Target, a DUF47 family protein from Actinomycetota (possibly one domain of it): MAFRLRPHDARFGDLLAALSGHLGDGAQLLAEMLGGDPDEQRATAQRLLDVDQDAEAAAHAVLRALSAAFVTPFDRVDIYRVAWSMRMCTARMSAVADEIVLFEIAEPPAGVTDLVQLVVRAAEVTMQAVPRLGRPRLLVDPWIELTRLGKQAGQAHRRLLADITSTAKEPAELVRLTALAQSLLRVVNSFEEVAHAFQTVSVKEG
Starting binder, a 67-residue minibinder: MRQYSVIYYVLKGIFRKAGSDAERARAGVREALRRNPDFRAKLAEDPEPVFPGPPEQIAIIRAVLAE

Structure prediction before any mutation:
């Protein structure tokens, strides 16, 4: 409702909201990886891949609307950046799920939970922020919170690396778990790019 | 709205890993609460809404919370 200032604004609002919903779906599926056996993990990873494909399609719909529109509700480069940064979040989440399956990480280390919690929170903050694009001064709290989550992820990632290096039983396990830890950090970093996009909109439009 | 939280999936994994080994399950729950202080706060009033699982698993969670 707050994002819908004009008919043209409503189209972009609907498209961006649809895209952001995939962030929530993806984060939920990533959390599900923590509790599943290998068969459940494979099924969940496939569902997350499907979510990422839907997010890609949703991002392309925004791009097509930008190409067709002479007038946009705010700077078209900023609309593009918001949309594509959100789309990259689902890609990074899908990559994590794929790694868990391919590397056969049936029992992820406890520190993986810490990073997944940050991803879930980041997705929630992002979804709540997208309707505020019509009132840019309300984007300040979301981008500050996403930035804070990024700092927490760096700390959680270093703790996870310390745990992995002290508990890995063989070099291949060390490599696989280190790669997983980095991929999880990249998910949160992709939400930091969303934060930067919100910040830009807030500064330019507010 | 999501049906289950990260806490639910972490606990599910702990119990799957432990199987029928109650001591291993308790140790896993204890470690999870130690690493995640927010889990303890969210489970403290009643674990059942957060983890709707078998009574024996809920009892283990309650026992660890009481420590």
């Amino acid at each position: 409702m707050a994002f819908r200032l004009r008919p043209h604004d409503a189209r972009f609002g609907d498209l961006l909201a649809a895209l952001s919903g995939h962030l929530g779906d993806g984060a939920q599926l990533l959390a599900e990886m923590l509790g599943g056996d290998p068969d459940e993990q494979r099924a969940t990873a496939q569902r997350l891949l499907d979510v990422d494909q839907d997010a890609e399609a949703a991002a392309h719909a925004v791009l097509r609307a930008l190409s067709a529109a002479f007038v946009t509700p705010f700077d078209r480069v900023d609309i593009y950046r918001v949309a594509w940064s959100m789309r990259m979040c689902t890609a990074r989440m899908s990559a994590v799920a794929d790694e868990i399956v391919l590397f056969e990480i049936a029992e992820p280390p406890a520190g993986v939970t810490d990073l997944v919690q940050l991803v879930v929170r980041a997705a929630e903050v992002t979804m709540q922020a997208v309707p505020r694009l019509g009132r840019p001064r309300l984007l300040v709290d979301p981008w500050i919170e996403l930035t804070r989550l990024g700092k927490q992820a760096g700390q959680a990632h270093r703790r996870l690396l310390a745990d992995i290096t002290s508990t890995a039983k063989e070099p291949a396990e060390l490599v696989r778990l280190t790669a997983l830890a980095q991929s999880l950090l990249r998910v949160v970093n992709s939400f930091e790019e969303v934060a930067h996009a919100f910040q830009t909109v807030s500064v330019k439009e507010g | 709205m999501r049906q289950y939280s990260v806490i639910y999936y972490v606990l599910k994994g702990i119990f799957r890993k432990a199987g029928s080994d109650a001591e291993r399950a308790r140790a896993g729950v204890r470690e999870a609460l130690r690493r995640n202080p927010d889990f303890r706060a969210k489970l403290a009033e009643d674990p059942e809404p957060v983890f709707p699982g078998p009574p024996e698993q809920i009892a283990i969670i309650r026992a660890v919370l009481a420590e």

The site on the target is built from two helical stretches, one running from Gly24 to Gly35 and the other from Ala110 to Glu124, with loop residues Gly36, Asp37 and Ala106 to Pro108 alongside. It mixes small residues such as Ala31 and Gly35 with acids such as Glu32, Glu107 and Asp114.

The starting binder lays its first helix across this surface. Its Val6 meets target Gln117, Tyr9 covers Ala31 and Glu32, Lys12 pairs with Glu40, Arg16 rests on Gly36, and Lys17 forms a salt bridge with Glu107. Further along, binder Arg35 touches Ala110, and Phe39 reaches Thr113 and Gln117. Structures and binding effects here are all computed estimates, and only experiments could confirm them.

The first variant carries Y9R, in the middle of the binder's first helix. It underperforms the starting binder in silico, so the starting binder remains the working design. Tyr9 lies against target Ala31 and Glu32. Arginine could in principle pair with Glu32, but the model gives no reliable placement for this variant. A likely reason for the loss is that a flexible charged chain replaces a flat aromatic ring.

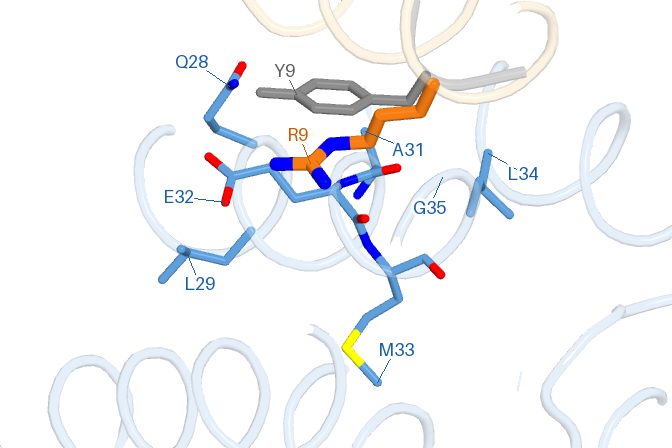
Y9R, with the variant laid onto the earlier design's pose, near target residues Gln28, Ala31, Glu32 and Gly35; the old side chain is gray, the new one orange and the target blue. Throughout, dashed lines are the polar contacts of just the one model drawn; the text counts only contacts that most of the models share.

Next comes K17E, near the end of the same helix. The predicted effect is neutral, and the working design stays as it is. Lys17 forms a salt bridge with target Glu107, whereas Glu17 sets a like charge beside it. The binder shifts, and its Lys12 and Arg16 gain hydrogen bonds to the backbone of target Gly35 and Gly36. Those gains may offset the lost charge pairing.

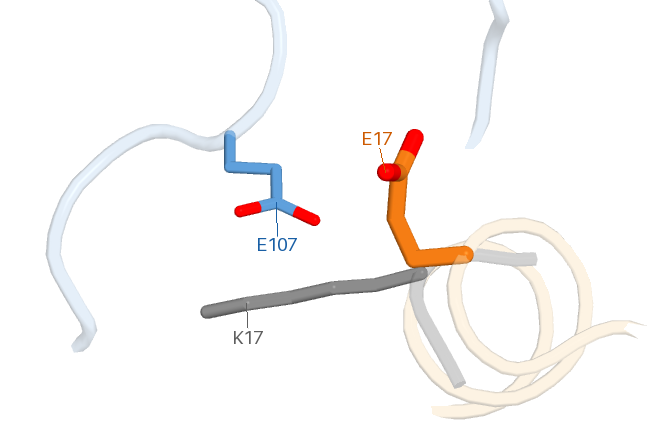
K17E beside target residue Glu107.

The following variant combines V6A, Y9M and K12R, all on the first helix. The modelled interface deteriorates, and the working design is kept. Before the change, Val6 touches target Gln117, Tyr9 covers Ala31 and Glu32, and Lys12 pairs with Glu40. Afterwards the binder's position is too uncertain to read new contacts. Alanine is smaller than valine and methionine lacks an aromatic ring, so lost packing is a plausible cause, but the mutations cannot be separated.

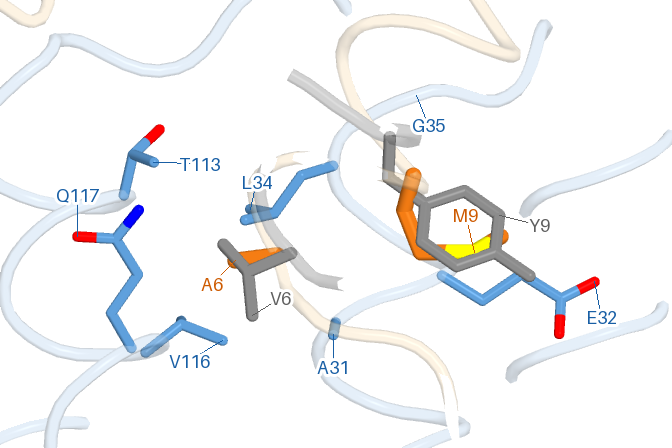
V6A and Y9M near target residues Ala31, Glu32, Val116 and Gln117.

N36A changes a loop residue just after the binder's second helix. It is computed to be unfavorable, and the working design does not change. Asn36 makes only light contact with target Thr113, Asp114 and Gln117, yet removing its polar group leaves the model without a trustworthy placement. That suggests a polar side chain is useful here, even at the rim.

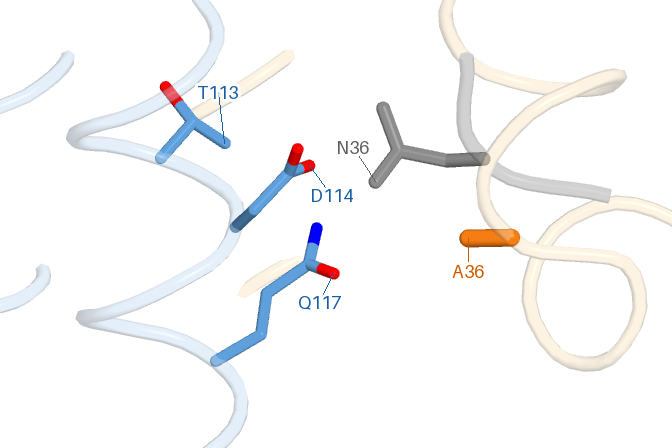
N36A near target residues Thr113, Asp114 and Gln117.

N36D alters the same loop residue, this time keeping it polar and adding a negative charge. It outperforms the working design in silico and replaces it. Asp36 itself only grazes target Gln117, so its own contacts do not explain the gain. The binder does shift, however: Met1 now reaches target Gln28, and Arg16 gains a hydrogen bond to the backbone of Gly36. This resettling may be what helps.

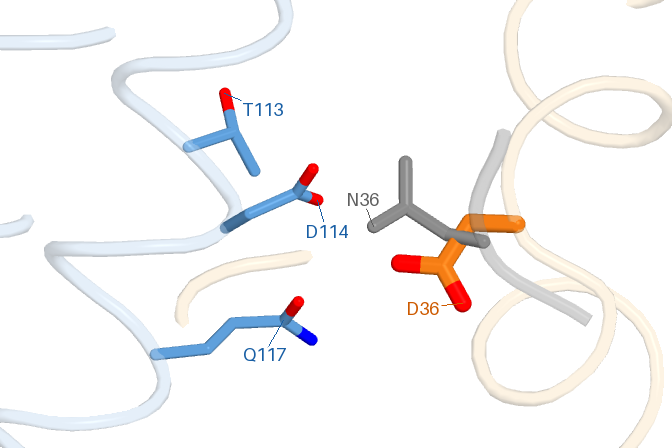
N36D near target residues Thr113, Asp114 and Gln117.

With Asp36 in place, another variant brings together R2Y, V6I and R35K. Predicted binding is weaker, and the Asp36 design carries on. Arg2 only brushes target Gln28, but Val6 packs against Gln117 and Val120, and Arg35 touches Ala110 while forming a salt bridge with Asp114. The variant has no dependable position on the target. Since lysine keeps the positive charge of Arg35, loss of charge cannot be the reason, and the contacts do not show which mutation matters.

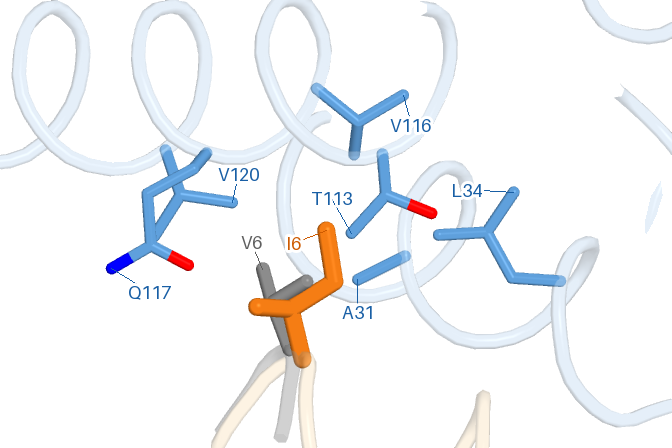
V6I near target residues Ala31, Val116, Gln117 and Val120.

Y9K returns to the middle of the first helix. The predicted effect is strongly negative, and the working design is unchanged. In that design, Tyr9 packs on target Ala31 and Glu32 and also hydrogen-bonds to Gln28. With lysine, the model cannot settle on a binding position. As with arginine at this site, a positive charge near Glu32 does not appear to make up for the missing aromatic ring.

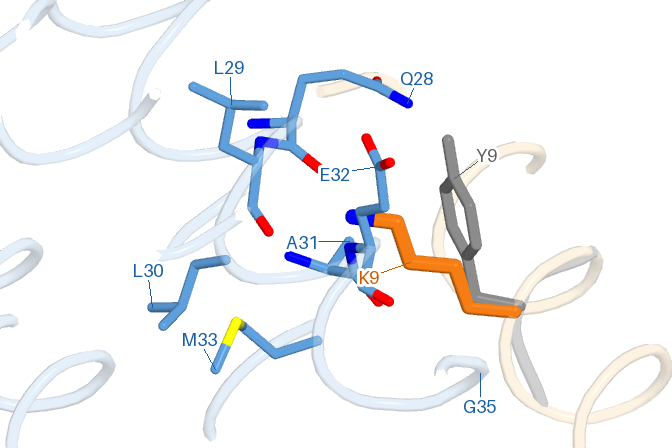
Y9K, with the variant laid onto the earlier design's pose, near target residues Gln28, Ala31, Glu32 and Gly35.

M1Y, K12I and R35T are then made together. This variant underperforms by a wide margin in silico, leaving the working design in place. Met1 packs on target Gln28 and Leu29, Lys12 pairs with Glu40, and Arg35 pairs with Asp114. Isoleucine and threonine carry no charge, so both salt bridges become impossible, which is a reasonable explanation for the large loss. The share due to M1Y remains unknown.

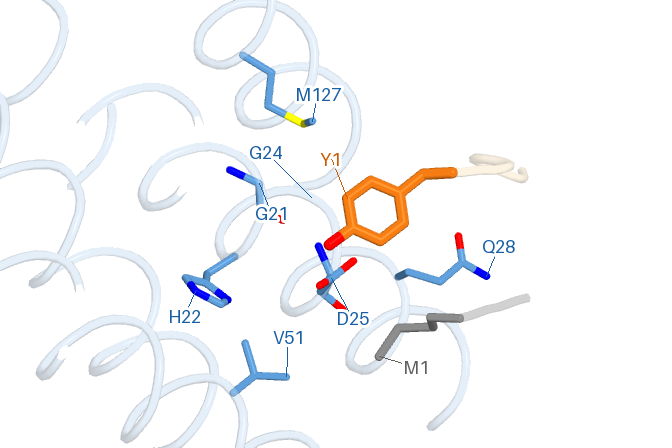
M1Y, with the variant laid onto the earlier design's pose, near target residues Gly24, Asp25 and Gln28.

Another combination holds M1L, Y4I and R16A. It is computed to be unfavorable, and the working design is retained. Arg16 hydrogen-bonds to the backbone of target Gly35 and Gly36 and packs beside Asp37; alanine is too short and nonpolar to do the same. That is the clearest chemical loss, though it is not isolated. Met1 touches Gln28 and Leu29, and Tyr4 bonds to Gln28 through its own backbone. None of the replacements can be located with confidence.

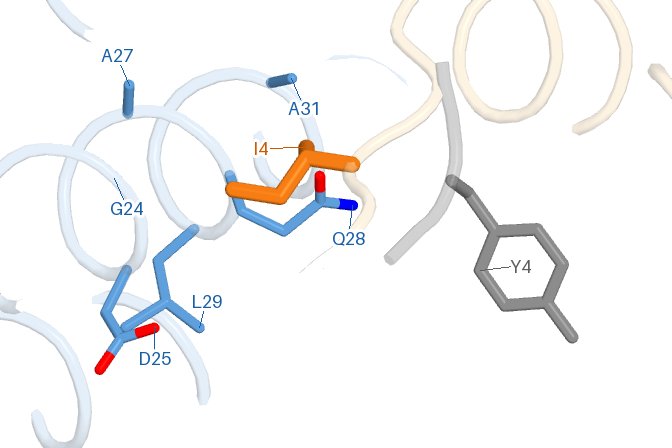
Y4I, with the variant laid onto the earlier design's pose, near target residues Ala27, Gln28 and Ala31.

Y4A, R16L and R35F come as a set. The modelled interface deteriorates sharply, so the working design is again kept. Two arginines disappear: Arg16, bonded to the backbone of target Gly35 and Gly36, and Arg35, paired with Asp114. Leucine and phenylalanine have bulk but no charge, which probably contributes to the result. The model offers no firm placement from which to judge the mutations one by one.

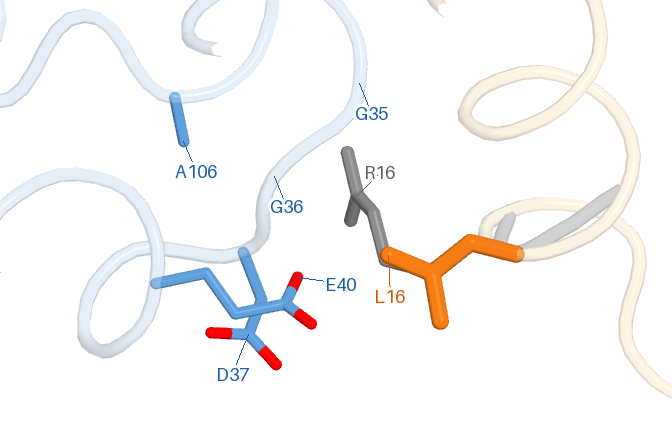
R16L, with the variant laid onto the earlier design's pose, near target residues Gly35, Gly36, Asp37 and Glu40.

Y4L, Y9R and R35L form the next variant. Predicted binding is much weaker, and the working design stands. Tyr9 loses its ring over target Ala31 and Glu32, while Arg35 loses the charge that pairs with Asp114. Y9R was already unfavorable alone in the starting binder, so it may well contribute here, but the size of the drop cannot be divided among the mutations. The new contacts are unresolved.

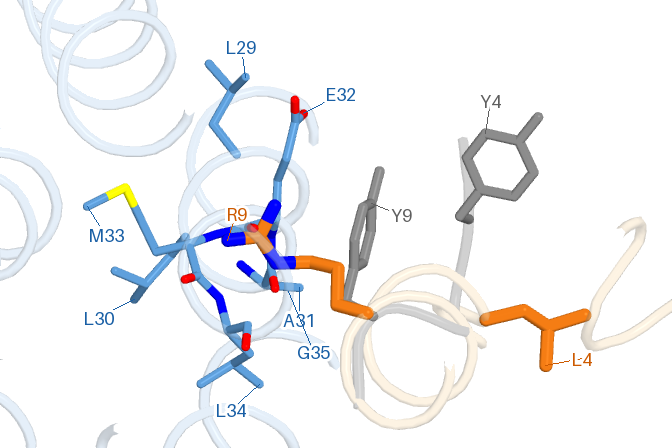
Y4L and Y9R, with the variant laid onto the earlier design's pose, near target residues Leu30, Ala31, Glu32 and Gly35.

G13R adds a long, charged side chain to the first helix where there was none. The predicted effect is positive, and Arg13 joins Asp36 in the working design. Gly13 barely reaches target Gly35. Arg13 hydrogen-bonds to the backbone of Leu34 and packs against Gly35 and Glu107, so added reach and polarity plausibly explain the improvement. Nearby, Val6 also gains contact with target Val116, and Lys17 pairs with Glu107.

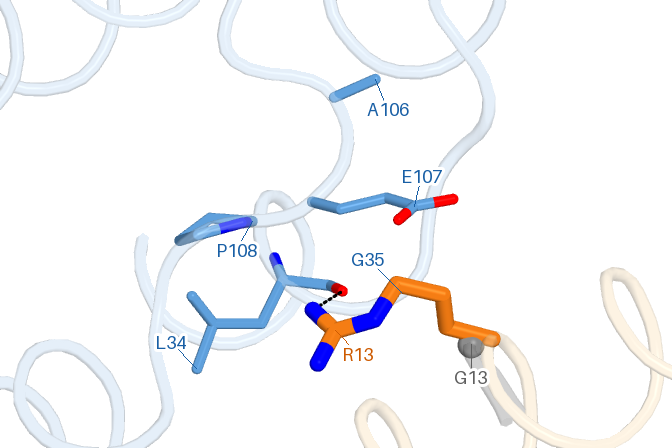
G13R near target residues Leu34, Gly35, Glu107 and Pro108.

S5L, K17I and E48T are introduced together. The modelled interface improves, and all three mutations are carried forward. Ser5 has no steady contact with the target, while Leu5 packs on Gln28, Ala31 and Val120, a good match for a greasy side chain. Ile17 gives up the salt bridge with Glu107 but still touches it, and position 48 stays clear of the target. Met1 moves toward Gly24, Val120 and Glu124, while Tyr4 loses its backbone bond to Gln28. The new packing by Leu5 is the likeliest source of the gain, though it is not tested alone.

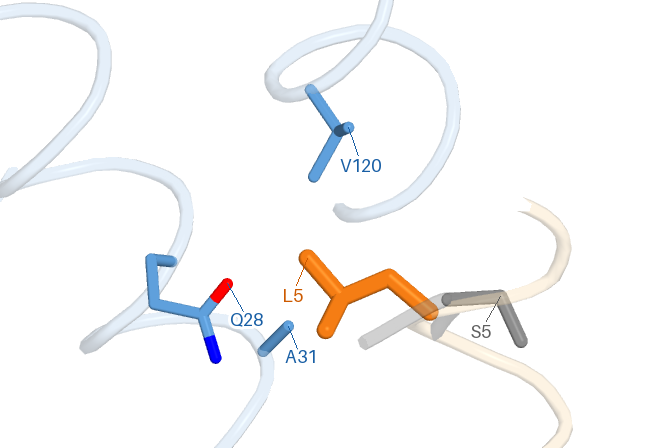
S5L near target residues Gln28, Ala31 and Val120.

I17Y changes one of those newly introduced residues. It is computed to be highly unfavorable, and Ile17 stays in the working design. Ile17 packs on target Glu107. Tyr17 keeps that contact, adds Ala106 and hydrogen-bonds to its backbone, so the listed contacts do not explain the loss. The larger ring may fit poorly, but that is only a guess.

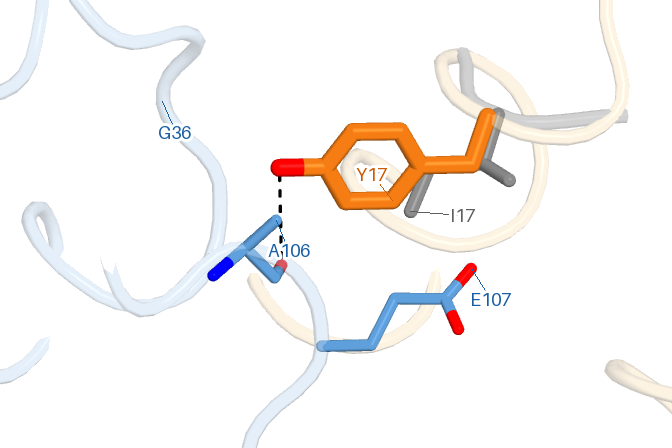
I17Y near target residues Gly36, Ala106 and Glu107.

R2S, G28D and V50L are spread across the binder's first loop, second helix and a later loop. Together they outperform the working design in silico and become part of it. None of these positions has a steady contact with the target, before or after. The interface therefore offers no explanation, and the gain cannot be assigned to any one of them.

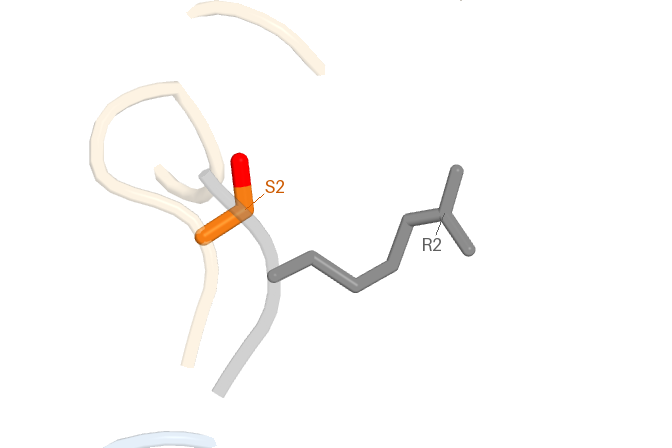
R2S, with no target residue close enough to be drawn.

L5F, Y9F and I17T are combined on the first helix. Predicted binding is far weaker, and the working design is left intact. Phe5 covers the same target residues as Leu5: Gln28, Ala31 and Val120. Phe9 still packs on Ala31 and Glu32, but without its hydroxyl it loses the hydrogen bond to Glu32, and contact with Gly35 goes too. Thr17 only grazes Glu107. The lost hydrogen bond is a plausible contributor, even though Val6, Val10 and Asp36 pick up new contacts elsewhere.

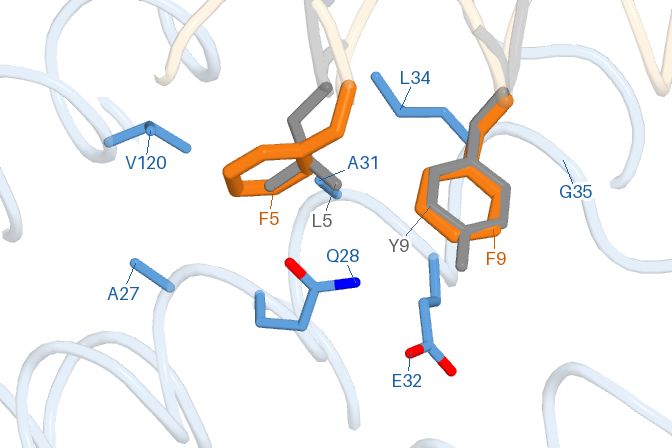
L5F and Y9F near target residues Gln28, Ala31, Glu32 and Val120.

The best design overall is thus the one completed by R2S, G28D and V50L, which also carries S5L, G13R, K17I, N36D and E48T. It is predicted to bind far better than the starting binder, with a confidently modelled interface.

Final design: MSQYLVIYYVLKRIFRIAGSDAERARADVREALRRDPDFRAKLAEDPTPLFPGPPEQIAIIRAVLAE

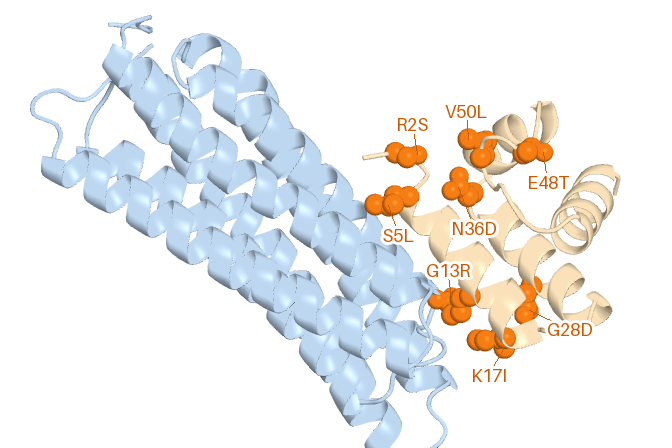
The whole final complex, with the target in pale blue, the binder in pale orange and the side chains that differ from the start as orange spheres.

What the predictions favor for this target is a first helix that combines greasy packing with well-placed polar groups. Binder position 9 gives the firmest lesson. Tyrosine suits target Ala31 and Glu32, and arginine and lysine each fail there alone; phenylalanine appears only in a losing combination, so the value of the hydroxyl is likely but unproven. Around it, a medium-sized greasy residue at position 5 seems to suit Gln28, Ala31 and Val120, with valine at position 6 beside Val116 and Gln117. Their alternatives, too, were tried only in combinations.

Arginine at position 13 is favored on its own, reaching the backbone of target Leu34. Arg16, at the backbone of Gly35 and Gly36, and Arg35, paired with Asp114, look worth keeping, since every variant that replaces either is predicted to be weaker, always alongside other mutations. Position 36 favors aspartate over asparagine and asparagine over alanine, although its direct contacts are slight.

Position 17, beside Glu107, needs less than its location suggests: lysine and glutamate score alike in the starting binder, and isoleucine works in a winning set. Tyrosine is best avoided there, despite its extra contacts. More broadly, the predictions advise against trading the tyrosine at 9 for a charged chain, or the arginines at 16 and 35 for uncharged residues. They also warn that added contacts alone do not guarantee a better design, and that some gains come from positions that never touch the target.